User: What surface does this nanobody cover on its target, an HTH cro/C1-type domain-containing protein from Desulfuromonas?

Target: MSTITGEDRMSHGNNQKTPLQKLLSLRDLSVSQIANATGLGYHAIQKTIKQQRCRPETRQAIAQFLGLPYDHLWGDCANEHLNRLIRQEIEKHTACHQQSLRAAYLPEDN

Starting nanobody: QVQLQESGGGLVQAGGSLRLSCAASGITLNMYITAWYRQTPGKQRERIAIIFSTGDAQYVDSVKGRFTISRDDAKNTMYLQMNSLIPEDTAVYYCNLNGYVRGRYNEFWGRGTQVTVSS

Structure prediction before any mutation:
Amino acid sequence: MSTITGEDRMSHGNNQKTPLQKLLSLRDLSVSQIANATGLGYHAIQKTIKQQRCRPETRQAIAQFLGLPYDHLWGDCANEHLNRLIRQEIEKHTACHQQSLRAAYLPEDN
Amino acid sequence: QVQLQESGGGLVQAGGSLRLSCAASGITLNMYITAWYRQTPGKQRERIAIIFSTGDAQYVDSVKGRFTISRDDAKNTMYLQMNSLIPEDTAVYYCNLNGYVRGRYNEFWGRGTQVTVSS
Repeated sequence: MSTITGEDRMSHGNNQKTPLQKLLSLRDLSVSQIANATGLGYHAIQKTIKQQRCRPETRQAIAQFLGLPYDHLWGDCANEHLNRLIRQEIEKHTACHQQSLRAAYLPEDN
Repeated sequence: QVQLQESGGGLVQAGGSLRLSCAASGITLNMYITAWYRQTPGKQRERIAIIFSTGDAQYVDSVKGRFTISRDDAKNTMYLQMNSLIPEDTAVYYCNLNGYVRGRYNEFWGRGTQVTVSS
């Protein structure tokens, strides 16, 4: 997966997933699951994942749920750390002995 | 094998106190979000207290100020100190661990311990 440079100023990024949202999807983790696990409200978790809310307590709870350092989710290099984890999730599927499964994950619109 | 063993429950008079313990084996508590739940017959299980690895704790309003969750990492044990007990606190109390650890989501439950508060 790649981001189009030059045009990547997504002022309307409401339609695109953030790297954290992509990681959660690849791990089959939902906002409801995180809310239940952390004891925080669904909307508080959702807004924090979308970076529409920056309360440190909610950020810390999400980091602990994911077993990741706080700064890897919310720090200056968070996108780099998250994109590395995203690639690791994709590679887990391609490390299986099944060639057809690997082909199914290749992007069609590159 | 992962095991969670609750203890410290029993019958207590209203106004009394109990301390519940949850001893863990086969797992390290501080790698997980840890919590106490309770359940009365015919109702859904309710989380009443939660403690994070930072030591921060959160409580539902009905127990705030009366119950204290804590953790002793050296003993790998979580506690619930329950003071000023009322008959509405009568329930089975469960310890719970959850989190995304080692590439998967894990959740573990104890078997529960009965707390009965008489008036």

Advisor: Mainly two helical stretches, N36 to T38 and Q60 to L66. The structures and binding outcomes here all come from computation, not measurement. Numbering is sequential along each chain, with no antibody scheme.

In the binder's CDR1, I33 rests on target Q64 and F65. In CDR2, I50 meets target T38, F52 covers A61 and Q64, and T54 touches Q60. In CDR3, Y100 lies against target R27, L29 and L66, and Y105 against F65.

Hydrogen bonds join the backbones of binder Y32 and S53 to target Q64. Binder N98 and framework R47 bond to the target backbone at A37 and N36 respectively, and Y100 pairs backbone to backbone with F65.

User: Do N98→Y, G99→K and Y100→P in CDR3 make it a weaker binder?

Advisor: Yes, it is predicted to be far weaker, with no reliable placement on the target. Proline lacks the backbone NH that may pair with target F65, and the N98 side chain that bonds to target A37 is gone. Either could matter, as could adding bulk at G99.

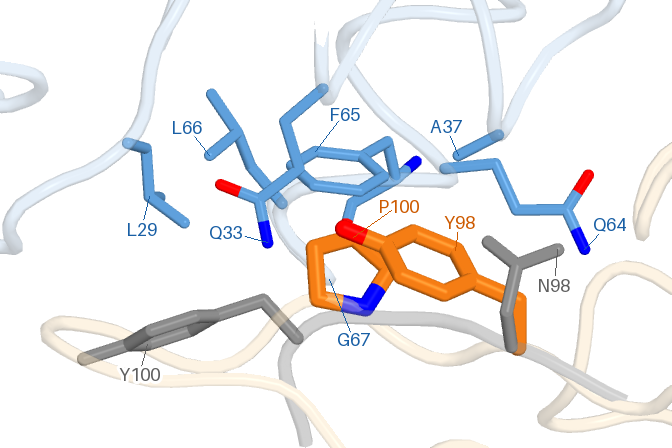
Y100→P and N98→Y on the earlier pose near target A37, F65 and L66, with old side chains gray, new ones orange and target residues blue. Throughout, dashed lines are the polar contacts of just the one model drawn; a bond that most other predictions lack is treated as absent in the text.

User: Is the binder improved by F52→V in CDR2?

Advisor: It appears not; predicted binding worsens. Valine still touches target Q64 but loses A61, probably because it lacks the ring's reach. A new backbone hydrogen bond from binder N30 to Q64 does not make up the difference.

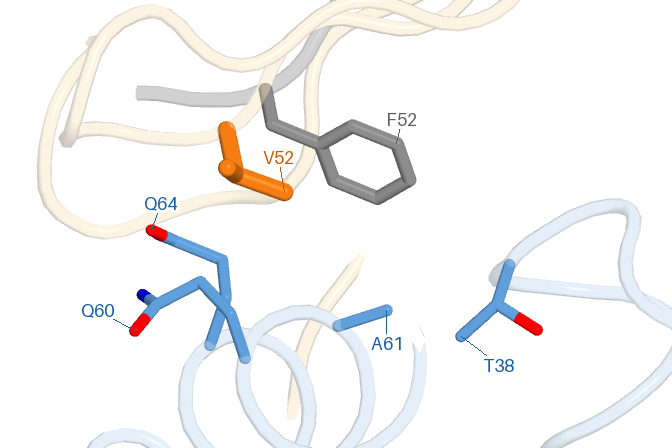
F52→V beside target T38, Q60, A61 and Q64.

User: Is Y32→N in CDR1 neutral for binding?

Advisor: No, it is predicted to be very detrimental, leaving no dependable pose. Y32 bonds to target Q64 through its backbone, which asparagine also has, so that contact does not explain the loss. The ring may support the loop's shape.

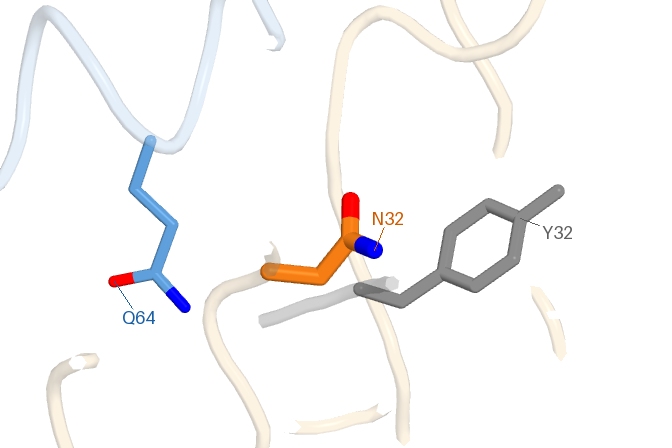
Y32→N beside target Q64.

User: Would you expect T28→I and T34→L in CDR1 to help engage the target?

Advisor: Yes, they are expected to help, and this design becomes the running best. Neither position holds a target contact before or after, but binder F52 now also reaches target T38. The more hydrophobic side chains may settle the loops, though their separate roles are unknown.

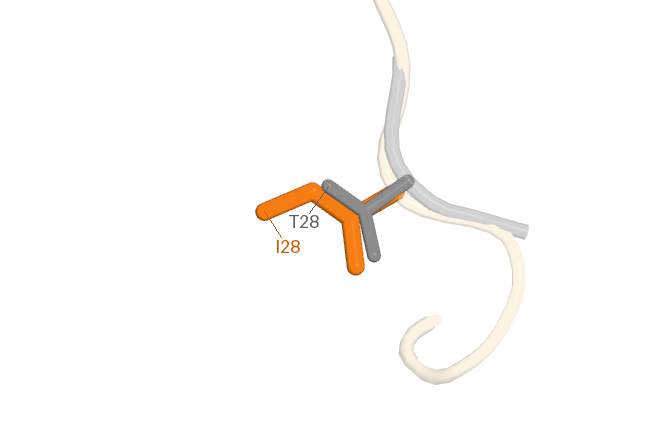
T28→I, with no target residue close enough to draw.

User: Building on that, classify the effect on binding of F52→W and T54→S in CDR2 with Y100→V in CDR3.

Advisor: Greatly decreased, by prediction, and no credible complex forms. Valine probably cannot span target R27, L29, F65 and L66 as Y100 does. Tryptophan may also crowd target A61, and serine offers Q60 less surface, so no single edit takes the blame.

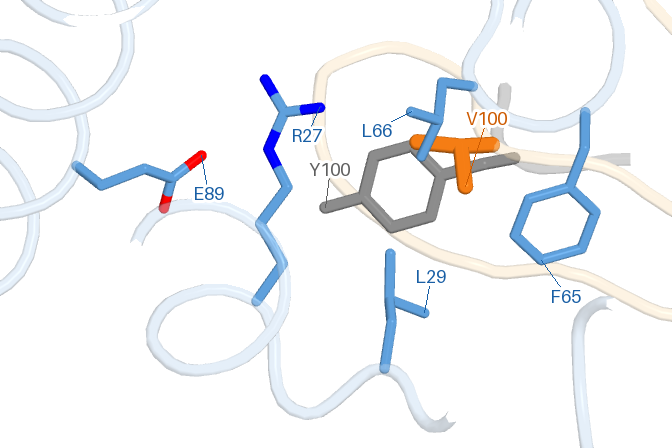
Y100→V among target R27, L29, F65, L66 and E89.

User: Do F52→Y and S53→R in CDR2 weaken binding?

Advisor: Yes, modelled binding is weaker than for the running best. Y52 gains a hydrogen bond to the target T38 backbone but leaves Q64, while R53 leans on Q64 and keeps the backbone bond without serine's side-chain bond. The bonds from binder Y32 to Q64 and N98 to A37 also disappear, so the losses seem to outweigh the gain.

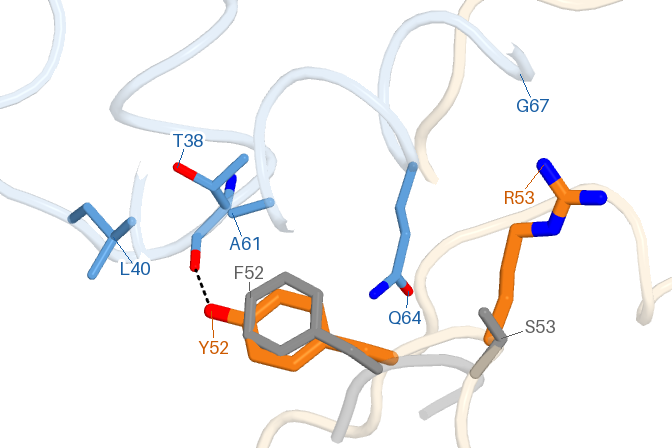
F52→Y and S53→R near target T38, A61 and Q64.

User: Is M31→Q in CDR1 a neutral edit?

Advisor: Yes, it is predicted to be about neutral, and it is not carried forward. Methionine and glutamine both only graze target Q64, which suggests little depends on this side chain.

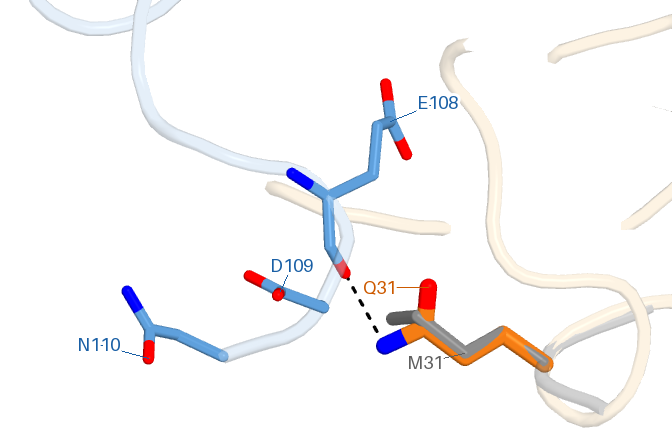
M31→Q, with the old binder laid onto the new pose, near target E108, D109 and N110.

User: Is the running best improved by F52→Y alone?

Advisor: It appears not; computed binding is far worse. F52 sits against target T38, A61 and Q64, whereas the tyrosine design finds no trustworthy pose. The added hydroxyl may be hard to accommodate in this version of CDR2, but there are no new contacts to confirm that.

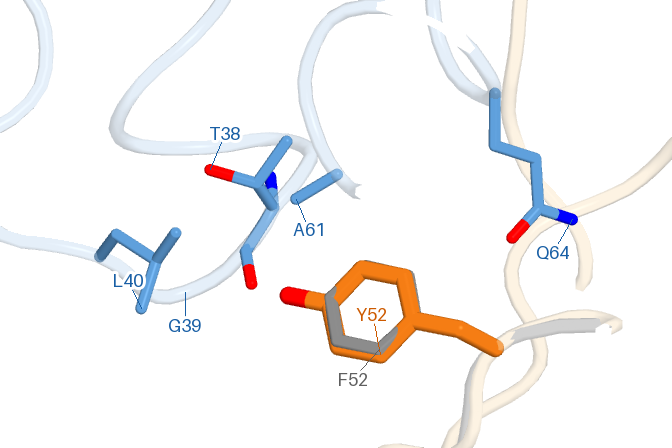
F52→Y on the earlier pose near target T38, G39, L40, A61 and Q64.

User: Would you expect I50→V in CDR2 to help?

Advisor: No, it is expected to hinder engagement. Isoleucine presses against target T38, while valine, one carbon smaller, only brushes A37 and T38. That extra reach seems to matter.

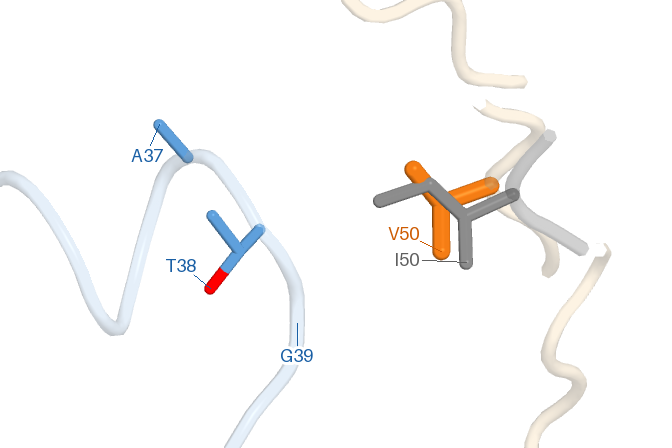
I50→V beside target A37, T38 and G39.

User: Classify binding after I50→E's neighbour in charge, I50→K, together with T54→G in CDR2 and N98→S in CDR3.

Advisor: Sharply decreased in the prediction, with the binder's placement uncertain. Lysine brings a charge to the snug contact with target T38, glycine removes the side chain touching Q60, and serine may be too short to bond to A37. Any of these could contribute.

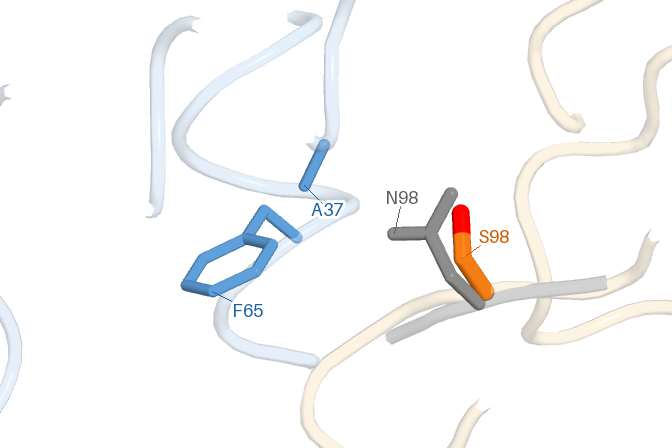
N98→S on the earlier pose near target A37 and F65.

User: Do I50→E, F52→N and S53→Q in CDR2 make a weaker binder?

Advisor: Yes, a much weaker one is predicted, without a convincing pose. The hydrophobic pair covering target T38 and A61 turns charged or polar, and the serine bonded to Q64 grows longer. Burying those polar groups is plausibly costly.

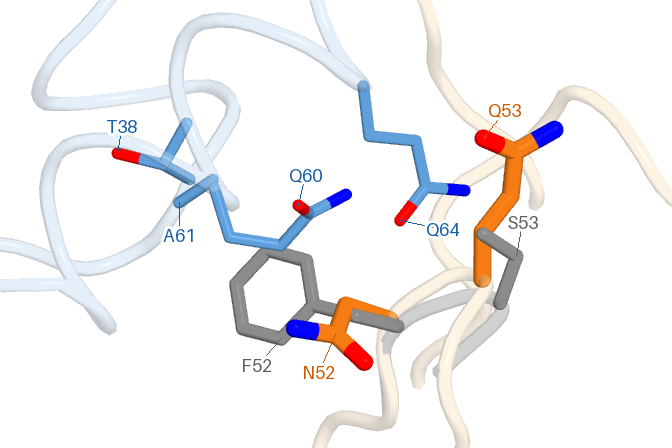
F52→N and S53→Q on the earlier pose near target T38, Q60, A61 and Q64.

User: Is the binder improved by N106→Q in CDR3?

Advisor: It appears so; predicted binding improves, and the edit joins T28→I and T34→L in the running best. Neither amide makes lasting contact with the target, so the contacts do not explain the gain.

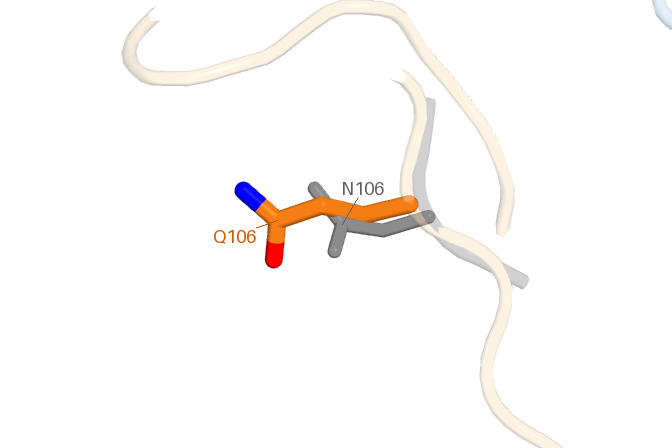
N106→Q, with no target residue within drawing range.

User: Are Y32→H, F52→Y and Y105→W, one in each CDR, neutral together?

Advisor: No, they are computed to be highly detrimental, and no clear binding mode emerges. The original residues bond to target Q64, cover T38, A61 and Q64, and lean on F65, respectively. F52→Y alone already does badly with this CDR2, so the other edits are hard to judge.

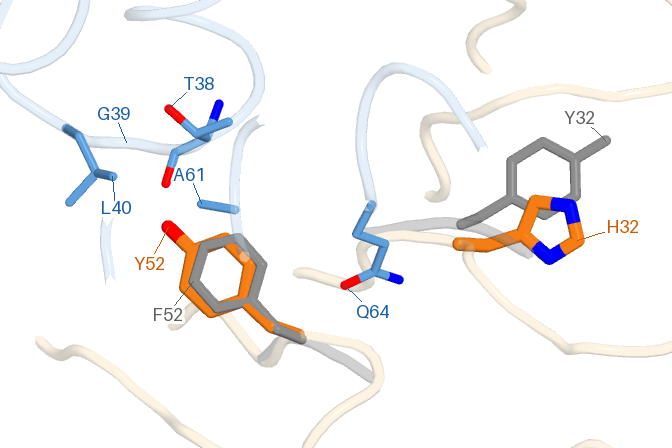
F52→Y and Y32→H on the earlier pose near target T38, A61 and Q64.

User: Would you expect F52→Y, D56→T and Q58→N in CDR2 to help?

Advisor: Yes, they are predicted to help, and all three enter the running best. Y52 keeps target T38 and A61, gives up Q64 and hydrogen-bonds to the T38 backbone. Binder position 56 has no stable contact either way, and shortening Q58 removes its faint touch on target T38, G39 and L40. Since tyrosine fares poorly in earlier designs, one or both neighbouring edits may help accommodate it.

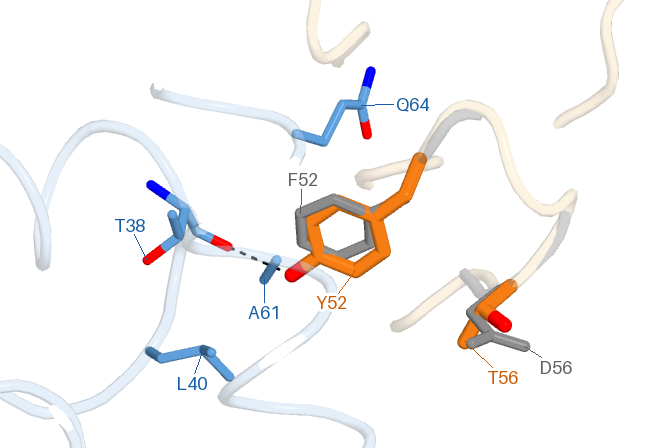
F52→Y and D56→T with target T38, L40, A61 and Q64.

User: Classify the effect of R102→S in CDR3 on binding.

Advisor: Essentially unchanged in the prediction, so the running best stays. Neither arginine nor serine engages the target consistently. Binder Y100 picks up contact with target L66, without evident benefit.

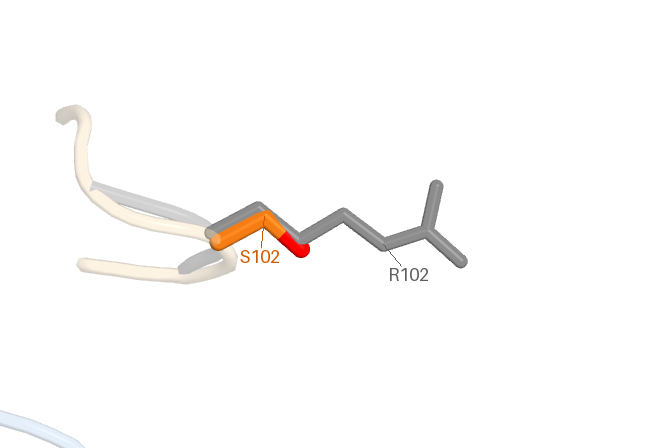
R102→S, with no target residue near enough to show.

User: Do M31→Q, Y52→F and E107→N, across the three CDRs, weaken binding?

Advisor: No, modelled binding is about the same, and none is kept. F52 trades the hydrogen bond to target T38 for contact with Q64, perhaps an even exchange. Binder Q31 only skims Q64, and position 107 has no steady partner before or after. Binder Y100 and Y105 add contacts with target L66 and Q33, respectively.

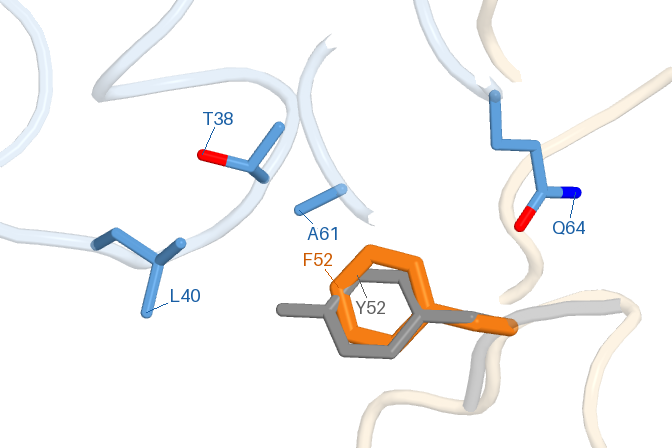
Y52→F beside target T38, L40, A61 and Q64.

User: Is the binder improved by M31→Q and Y52→F with R102→S instead?

Advisor: It appears not; predicted binding hardly changes, and the running best stands. F52 again swaps the target T38 bond for Q64 contact, while binder Q31 and S102 have little or no contact. Either ring seems acceptable in this background.

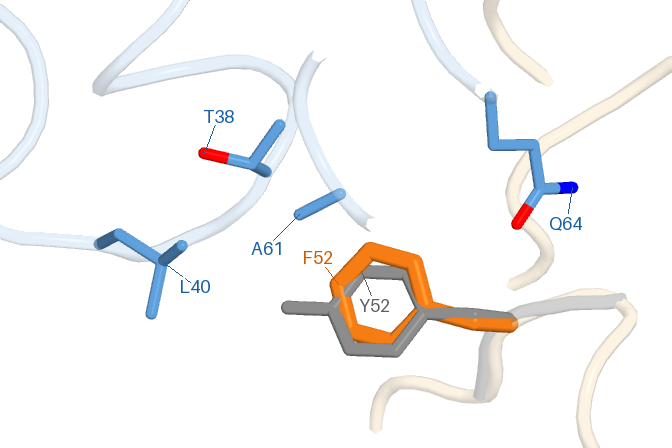
Y52→F among target T38, L40, A61 and Q64.

User: Are N30→R and Y32→W in CDR1, with Y52→R in CDR2, neutral?

Advisor: No, they are predicted to be severely detrimental, with no well-defined pose. A flexible charged chain replaces the ring on target T38 and A61. Larger residues also replace binder N30, which grazes target Q64, and Y32, which bonds to it. Lost packing or a distorted CDR1 could be responsible.

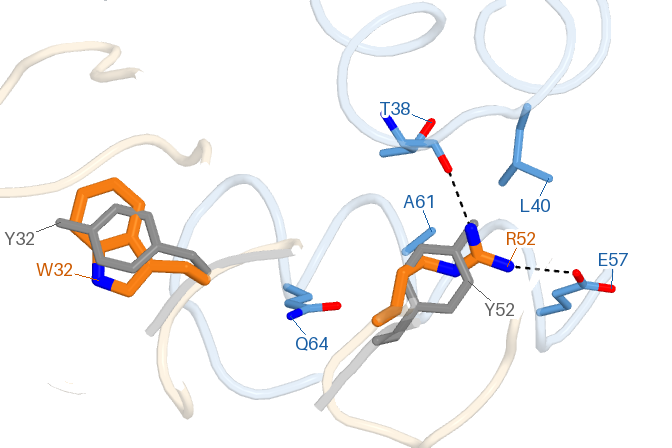
Y52→R and Y32→W near target T38, L40, E57, A61 and Q64.

User: Which design is best overall?

Advisor: The one carrying T28→I, T34→L, F52→Y, D56→T, Q58→N and N106→Q. It is predicted to bind far better than the start, with a confidently modelled interface.

Its sequence: QVQLQESGGGLVQAGGSLRLSCAASGIILNMYILAWYRQTPGKQRERIAIIYSTGTANYVDSVKGRFTISRDDAKNTMYLQMNSLIPEDTAVYYCNLNGYVRGRYQEFWGRGTQVTVSS

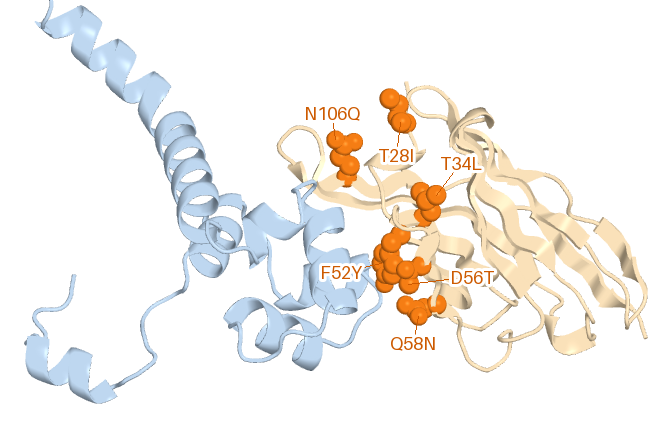
The whole final complex, with the target pale blue, the binder pale orange and side chains that differ from the start as orange spheres.

User: What does this target want from a binder?

Advisor: The predictions favor hydrophobic cover over target T38, A61 and F65, with hydrogen bonds to Q64 and the target backbone. On the binder, that means isoleucine over valine at 50 and a six-membered aromatic ring at 52. Phenylalanine suits both versions of CDR2, while tyrosine does well only alongside T56 and N58.

They also favor keeping Y32 and, on evidence from combined edits only, small polar S53 and T54, the N98 amide and the aromatic Y100 and Y105. Binder I33 and R47 make contacts but are untested. The I28 and L34 pair and Q106 appear to help indirectly, while positions 31 and 102 tolerate the edits tried.

The predictions argue against shrinking the side chains at 50 or 52, putting asparagine at 32, or replacing several contact residues at once, including combinations that bring charge onto the T38 and A61 patch.